User: The target is an anti-sigma factor antagonist from Geodermatophilaceae.

Target sequence: MTVGEPDTAGDLRVAVSGVLDNYSNPRLPRQLLTALGDAPARLTVDLDDVDFFGSAGITALVEVSKAADAAGKQLRIVATHRVVTGPLEVTGLLDRLRVNEG

Starting minibinder sequence: NSEIMKKFIDLLFDDDADAEELKELKDEVKKELKEAEDNGDSDEEIRRLEMFIEILEDMIELAENA

Computed backbone of the complex, before any changes:
Amino acid sequence: MTVGEPDTAGDLRVAVSGVLDNYSNPRLPRQLLTALGDAPARLTVDLDDVDFFGSAGITALVEVSKAADAAGKQLRIVATHRVVTGPLEVTGLLDRLRVNEG
Amino acid sequence: NSEIMKKFIDLLFDDDADAEELKELKDEVKKELKEAEDNGDSDEEIRRLEMFIEILEDMIELAENA
């Protein structure tokens, strides 16, 4: 996971890559929550370099979304590849998490 | 079944949900999965229900270790 610098609008961008499962990336939820804490107004999570996206990745996004709401911060999710959008569509979460909006 | 998807999404985003509520929904989804398999429902519906179970297991673990 690479973490950028906040822009002038208070948007902190993080880019996630590789295989997102409980074996390969067990620290992802904590890393995203830390990045959310550092984001002044919005956290942008870029998932376009992810090679696999399963239940662990979905769980991490749900937890970060709930934490963002609790903190009064926006969450923006960028995902243009079916490896990520497919699982989100199947579970009904693509619209619920407002993927690619904002 | 759209009703179970609504329950799933509502519970995932419910800040007051605890491990017991997650386990109850998981049991309900397991019953739906068995019925879907027995009825020969679509591969997409079976995959959806399987993914719900996997996510609920992850959420239960988070709730129990919080």

Model: Structures and outcomes alike are computed by a prediction model, not measured in an experiment.

User: The first trial makes two changes to the binder, F13→W and R48→L. What happens?

Model: F13, on the binder's first helix, rests against target V62, L93, R96 and L97. R48, on its third helix, touches target V90 and hydrogen-bonds to its backbone. With both changed, the modelled interface deteriorates sharply. W13 keeps the old contacts and adds target K66, while L48 touches target V90 and T91 but cannot make the hydrogen bond. The bulkier ring or the lost bond could be responsible. The starting design remains the current lead.

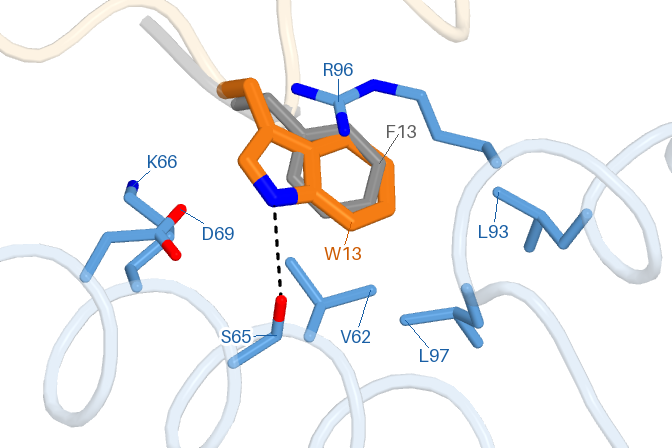
Binder F13→W is shown near target V62, K66, L93, R96 and L97, with the old side chain gray, the new one orange and target residues blue. These views use one predicted model apiece and draw its polar contacts as dashes; the text counts only contacts that most of the models share.

User: What about F13→T alone?

Model: This removes the ring that lies on target V62, L93, R96 and L97, and the modelled interface deteriorates greatly. T13 makes only a backbone hydrogen bond to target K66. The binder shifts, losing the bonds from its L12 to target K66 and from its R48 to target V90. A small, polar threonine probably cannot cover this largely hydrophobic patch, and the change is dropped.

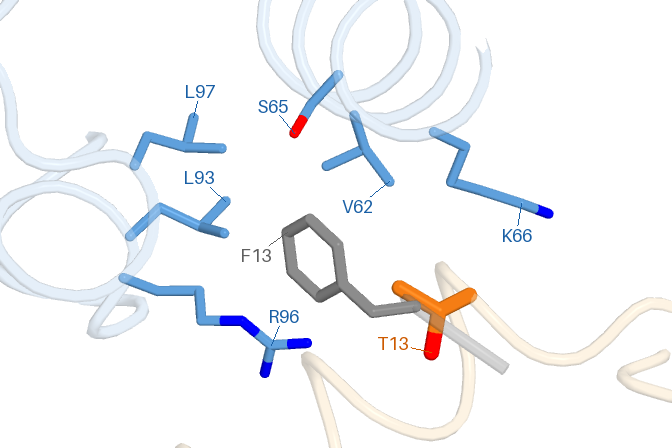
Binder F13→T is shown with target V62, K66, L93, R96 and L97.

User: How does E37→I fare?

Model: E37 sits on the binder's second helix and has no lasting contact with the target. The modelled interface is essentially unchanged. I37 makes no steady contact either, which likely explains why trading a charge for a hydrophobic group matters so little. The current lead stays.

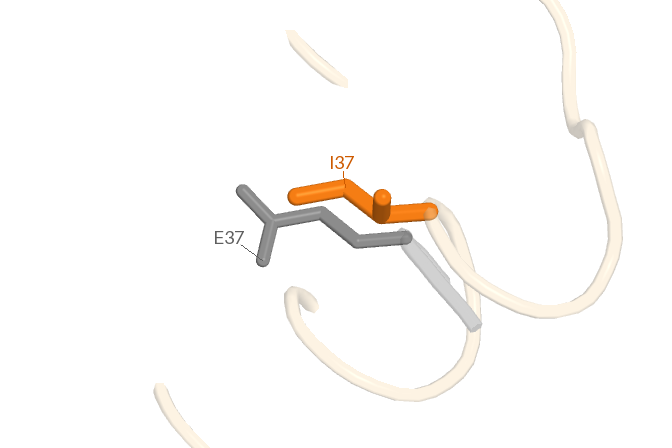
Binder E37→I is shown, with no target residue near enough to draw.

User: And F8→L together with R47→S?

Model: Binder F8, on the first helix, grazes target T91 and L93, and binder R47, on the third, grazes target P87 and V90. The pair brings a large deterioration in the modelled interface and is discarded. Neither new residue holds a target contact. Binder R48 loses its bond to target V90, and binder M51 moves from target P87 to S55. The old residues may help position their neighbours, though their separate roles are unresolved.

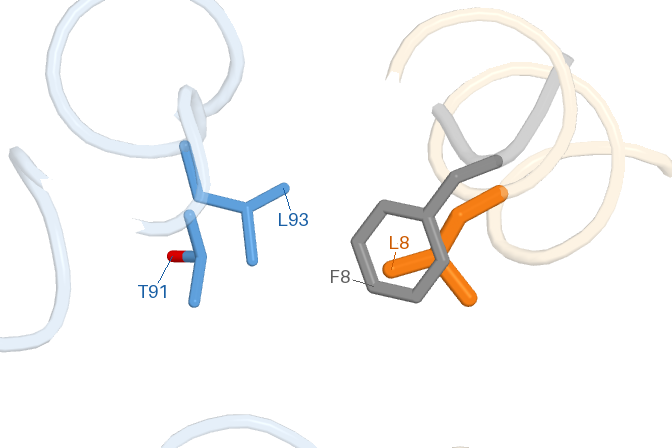
Binder F8→L is shown beside target T91 and L93.

User: What does D58→F do?

Model: D58, on the binder's third helix, hydrogen-bonds to target N22 and S55 and leans on T59. The modelled interface holds about level. F58 lies against target N22, S55, A56 and T59, and binder E54 gains a hydrogen bond to target S55. These gains may offset the lost polar contacts, but the change is not kept.

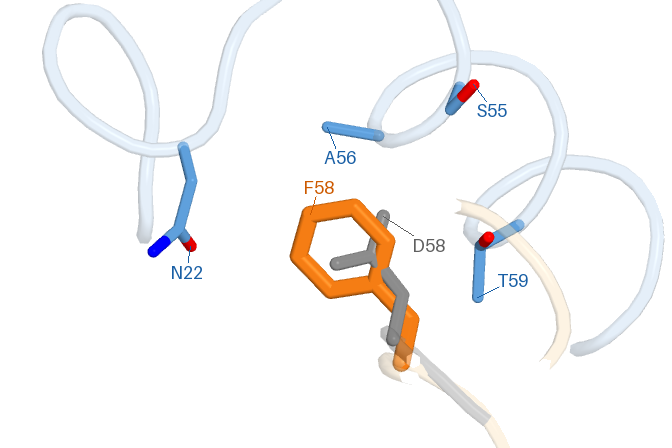
Binder F58 from the D58→F change is shown with target N22, S55, A56 and T59.

User: And D58→N at the same position?

Model: The comparison is again with aspartate, bonded to target N22 and S55 and touching T59. The modelled interface improves. N58 keeps those contacts and adds hydrogen bonds to target T59 and the backbone of target S55. Asparagine's amide can donate as well as accept hydrogen bonds, which probably suits this polar patch. Binder E54 also bonds to target S55, but it does so with F58 too, without a net gain. The N58 design becomes the current lead.

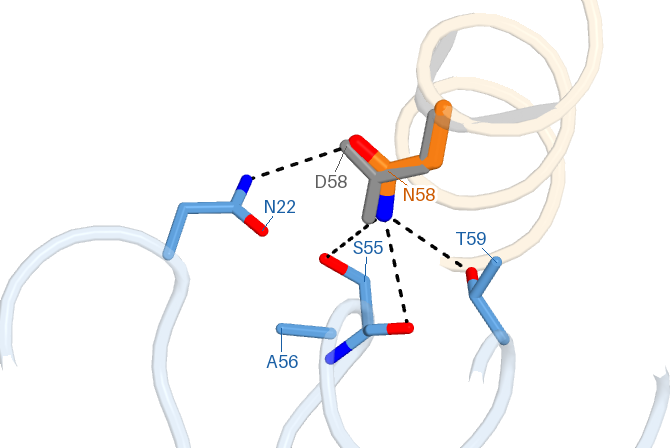
Binder D58→N is shown with target N22, S55, A56 and T59.

User: Building on that design, what comes of F13→L?

Model: The binder's phenylalanine spans target V62, L93, R96 and L97. With leucine there, the modelled interface deteriorates steeply. L13 reaches only target R96, and a new salt bridge from binder D10 to that arginine does not compensate. Hydrophobic character alone seems insufficient without the ring's reach and flat shape. F13 stays.

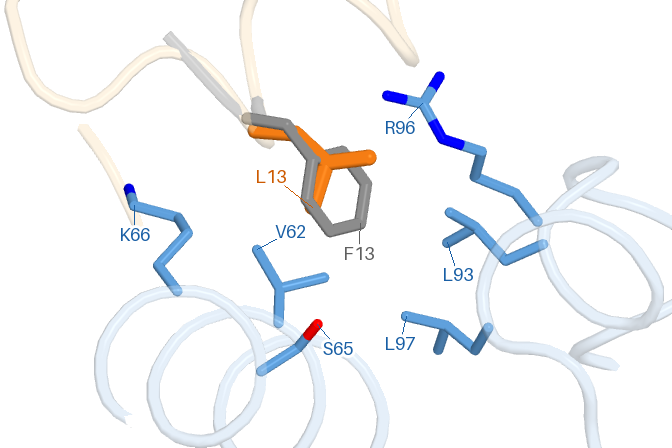
Binder F13→L is shown among target V62, K66, L93, R96 and L97.

User: What happens with M59→F?

Model: M59, on the binder's third helix, only brushes target T59, E63 and K66. Here the modelled interface deteriorates. F59 makes fuller contact with target T59, V62 and E63, but binder N58 loses a hydrogen bond to target S55. The rigid ring may disturb the polar network next door, costing more than it adds. The current lead keeps methionine.

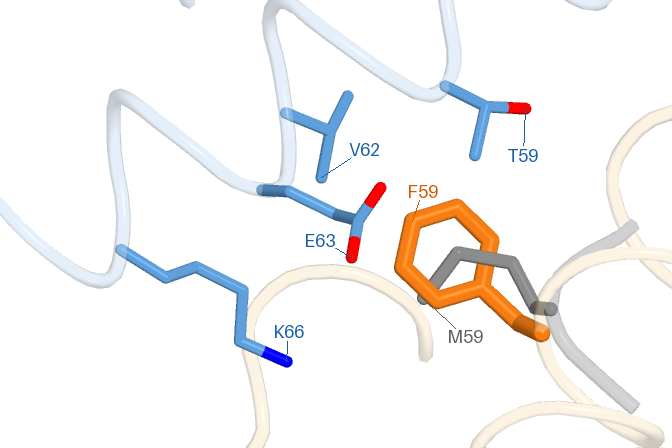
Binder M59→F is shown with target T59, V62, E63 and K66.

User: How about L62→W?

Model: L62 lies toward the end of the binder's third helix, against target E63. The result is a deterioration of the modelled interface, so leucine is retained. W62 reaches target P29 and L33, and both touches and hydrogen-bonds to target E63. These added contacts do not explain the result, though so large a ring might be awkward to accommodate.

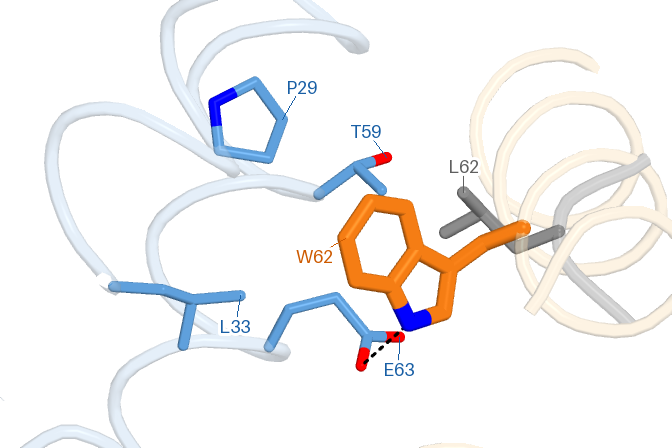
Binder L62→W is shown with target P29, L33, T59 and E63.

User: What is the effect of I55→V?

Model: Binder I55, in the middle of the third helix, sits against target S55 and I58. The modelled interface scarcely changes. V55 keeps both contacts, while binder M51 moves from target P87 toward G54 and S55. A slightly shorter branched hydrophobic side chain apparently does the same job. The current lead keeps I55.

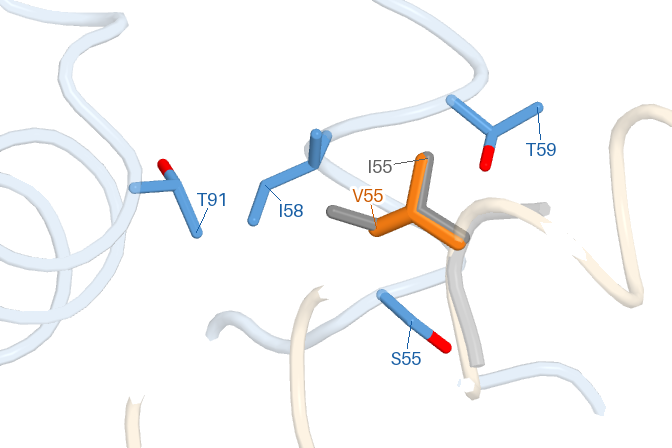
Binder I55→V is shown with target S55, I58, T59 and T91.

User: What does N58→A give?

Model: Binder N58 hydrogen-bonds to target N22, S55 and T59. With alanine, the modelled interface deteriorates. A58 still touches target T59 but makes none of those bonds. It offers neither asparagine's polar groups nor phenylalanine's broad surface, which plausibly accounts for the loss. N58 is kept.

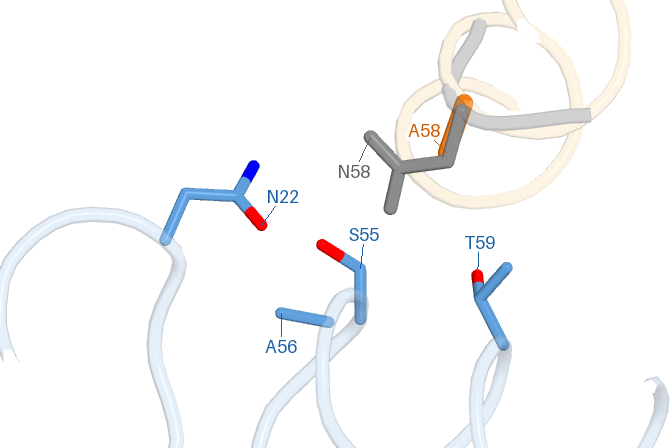
Binder N58→A is shown near target N22, S55, A56 and T59.

User: Suppose M5→V is combined with R48→L.

Model: M5, early in the binder's first helix, lies on target G92, and binder R48 touches target V90 and bonds to its backbone. The modelled interface deteriorates severely, and neither change is kept. V5 only skims target T91, while L48 contacts target V90 and T91 without the hydrogen bond. Both trials containing R48→L so far fare badly, which casts suspicion on it, but neither isolates it.

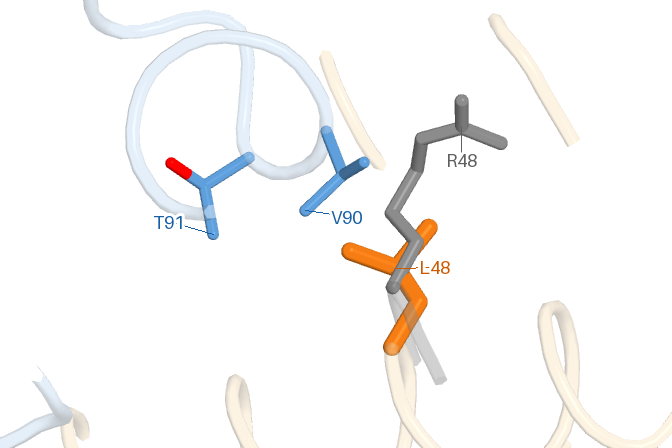
Binder R48→L is shown beside target V90 and T91.

User: What about L12→A with I55→S?

Model: Binder L12, on the first helix, touches target V62 and makes a backbone hydrogen bond to target K66. Binder I55 rests on target S55 and I58. A large deterioration of the modelled interface follows. A12 keeps its contacts, but the binder's new serine hardly reaches the target, and binder R48 and E54 lose their bonds to target V90 and S55, respectively. Lost hydrophobic bulk is a likely cause, at either position or both. The current lead stands.

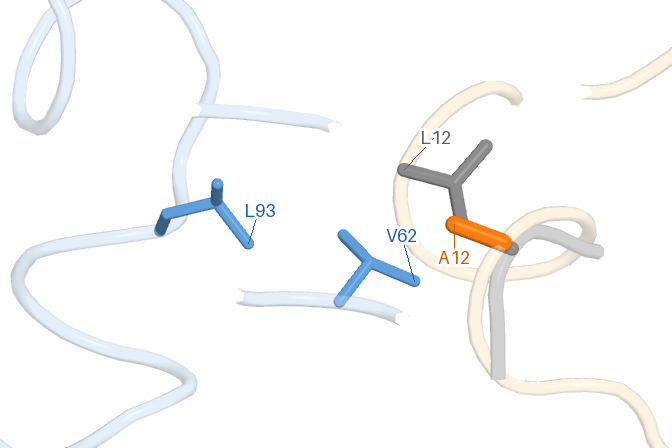
Binder L12→A is shown with target V62 and L93.

User: How do F13→Y and D14→E fare together?

Model: Binder F13 covers target V62, L93, R96 and L97, while D14, in the following loop, lightly touches target K66. The modelled interface deteriorates by a wide margin. Y13 contacts target V62, K66 and R96 but loses both leucines, and E14 gains a backbone hydrogen bond to target K66. Tyrosine's hydroxyl may be unwelcome beside the leucines, although the loop change could also contribute. Both are dropped.

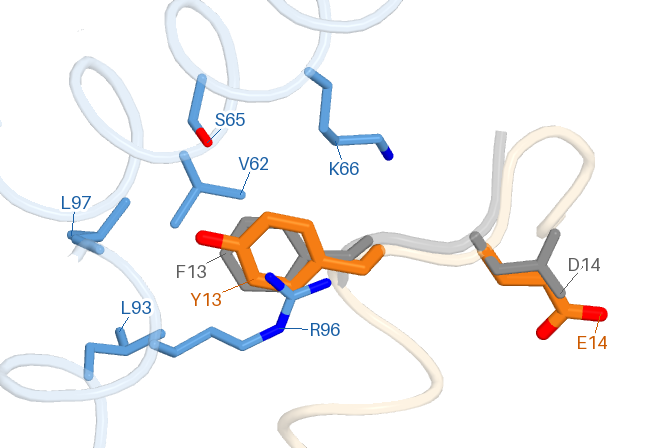
Binder F13→Y and D14→E are shown with target V62, K66, L93, R96 and L97.

User: And L12→I with D15→P?

Model: Binder L12 touches target V62 and has a backbone bond to target K66, which D15, in the binder's loop, just brushes. The modelled interface improves with this pair. I12 keeps leucine's contacts and adds target L93, P15 still only brushes target K66, and binder I9 leaves target G92. Isoleucine's branching may fit the hydrophobic patch better, or proline may steady the loop, so neither gets sole credit. Both join N58 in the current lead.

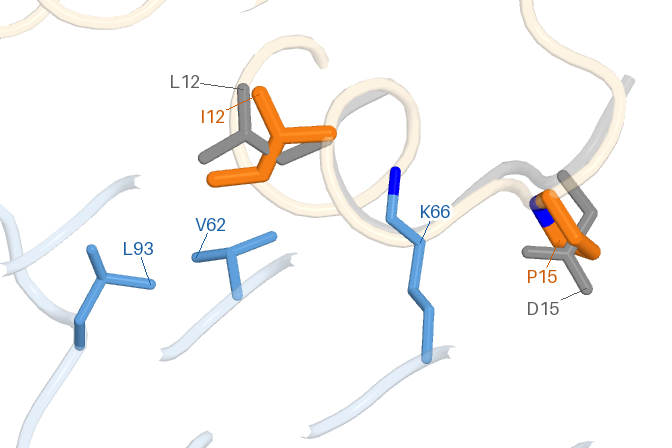
Binder L12→I and D15→P are shown with target V62, K66 and L93.

User: What does M51→L do to that design?

Model: M51, on the binder's third helix, contacts target P87 and T91. There is no appreciable change in the modelled interface. L51 keeps only the T91 contact, suggesting that touching target P87 is dispensable. The current lead retains M51.

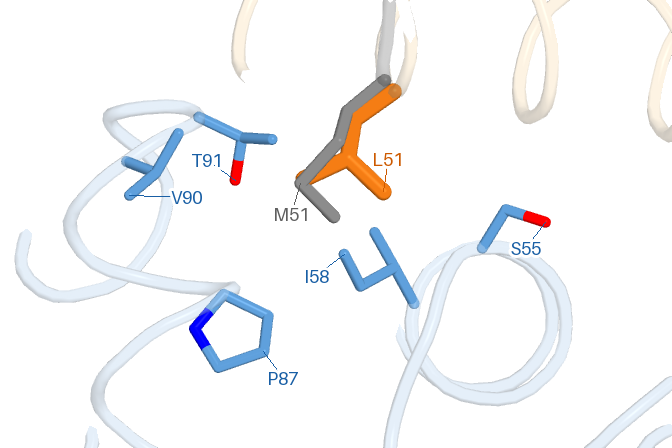
Binder M51→L is shown with target S55, I58, P87, V90 and T91.

User: What about R47→F plus L62→I?

Model: In the current lead, R47 grazes target V90 and L62 rests on target E63. The modelled interface comes out much the same. Binder F47 and E44 now lie against target V90, and I62 keeps the contact with target E63. Meanwhile binder I12 loses target L93, and binder M51 trades target P87 for G54 and S55. Gains and losses may cancel, or all be minor. The pair is not adopted.

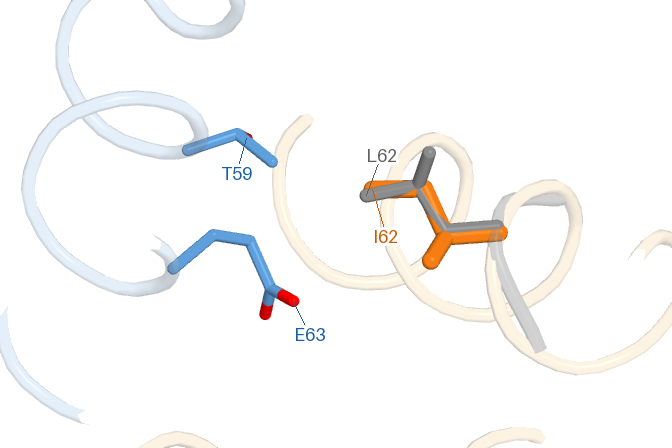
Binder L62→I is shown beside target T59 and E63.

User: How does I9→V turn out?

Model: I9, on the binder's first helix, now touches target R96. The change leaves the modelled interface about where it is. V9 holds the same contact, so isoleucine's extra carbon seems to contribute little. The current lead is unaltered.

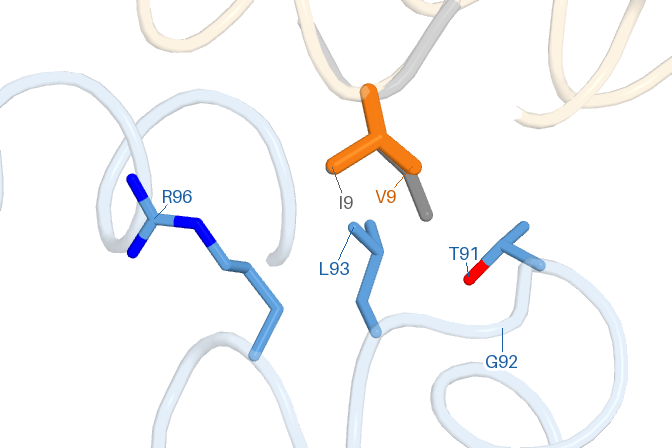
Binder I9→V is shown with target T91, G92, L93 and R96.

User: And M5→L?

Model: Binder M5 lies on G92, in a target loop. The modelled interface stays roughly even, and methionine remains. L5 only skims target T91, and the contact with target L93 passes from binder I12 to I9. This suggests that neither the G92 contact nor I12's reach to L93 is essential.

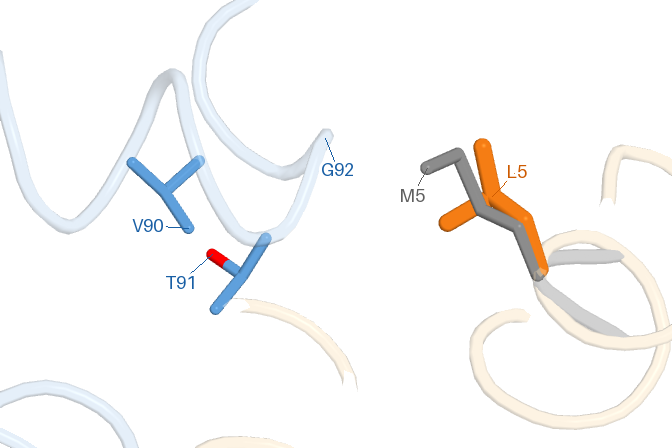
Binder M5→L is shown near target V90, T91 and G92.

User: Which design is best overall, and what does this target want from a binder?

Model: The best design carries L12→I, D15→P and D58→N. Its modelled interface is greatly improved over the start and is predicted with confidence.

Final sequence: NSEIMKKFIDLIFDPDADAEELKELKDEVKKELKEAEDNGDSDEEIRRLEMFIEILENMIELAENA

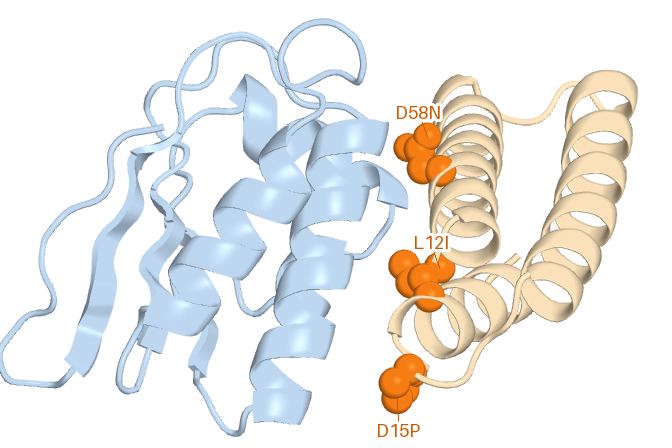
The whole final complex is shown with the target pale blue, the binder pale orange and the side chains that differ from the start as orange spheres.

The predictions favor a binder that engages through its first and third helices. On the first, they favor phenylalanine at position 13, against target V62, L93, R96 and L97. Threonine and leucine each do far worse, as do tryptophan and tyrosine in combination with other changes. Nearby, binder I12 and P15 are favored as a pair.

On the third helix, the predictions favor asparagine at position 58, hydrogen-bonding to target N22, S55 and T59, and isoleucine or valine at position 55, against target S55 and I58. Binder R48 looks worth preserving: every trial that loses its bond to the backbone of target V90 does far worse, although none tests that bond alone. The best design also has M51 and F52 against target T91, and E54 bonded to target S55.

Similar hydrophobic side chains are tolerated at binder positions 9 and 51, as is leucine at 5. The predictions argue against alanine at binder position 58, phenylalanine at 59, tryptophan at 62, and shrinking positions 8 and 47 or 12 and 55 together. On this target, extra contacts alone do not ensure a better modelled interface.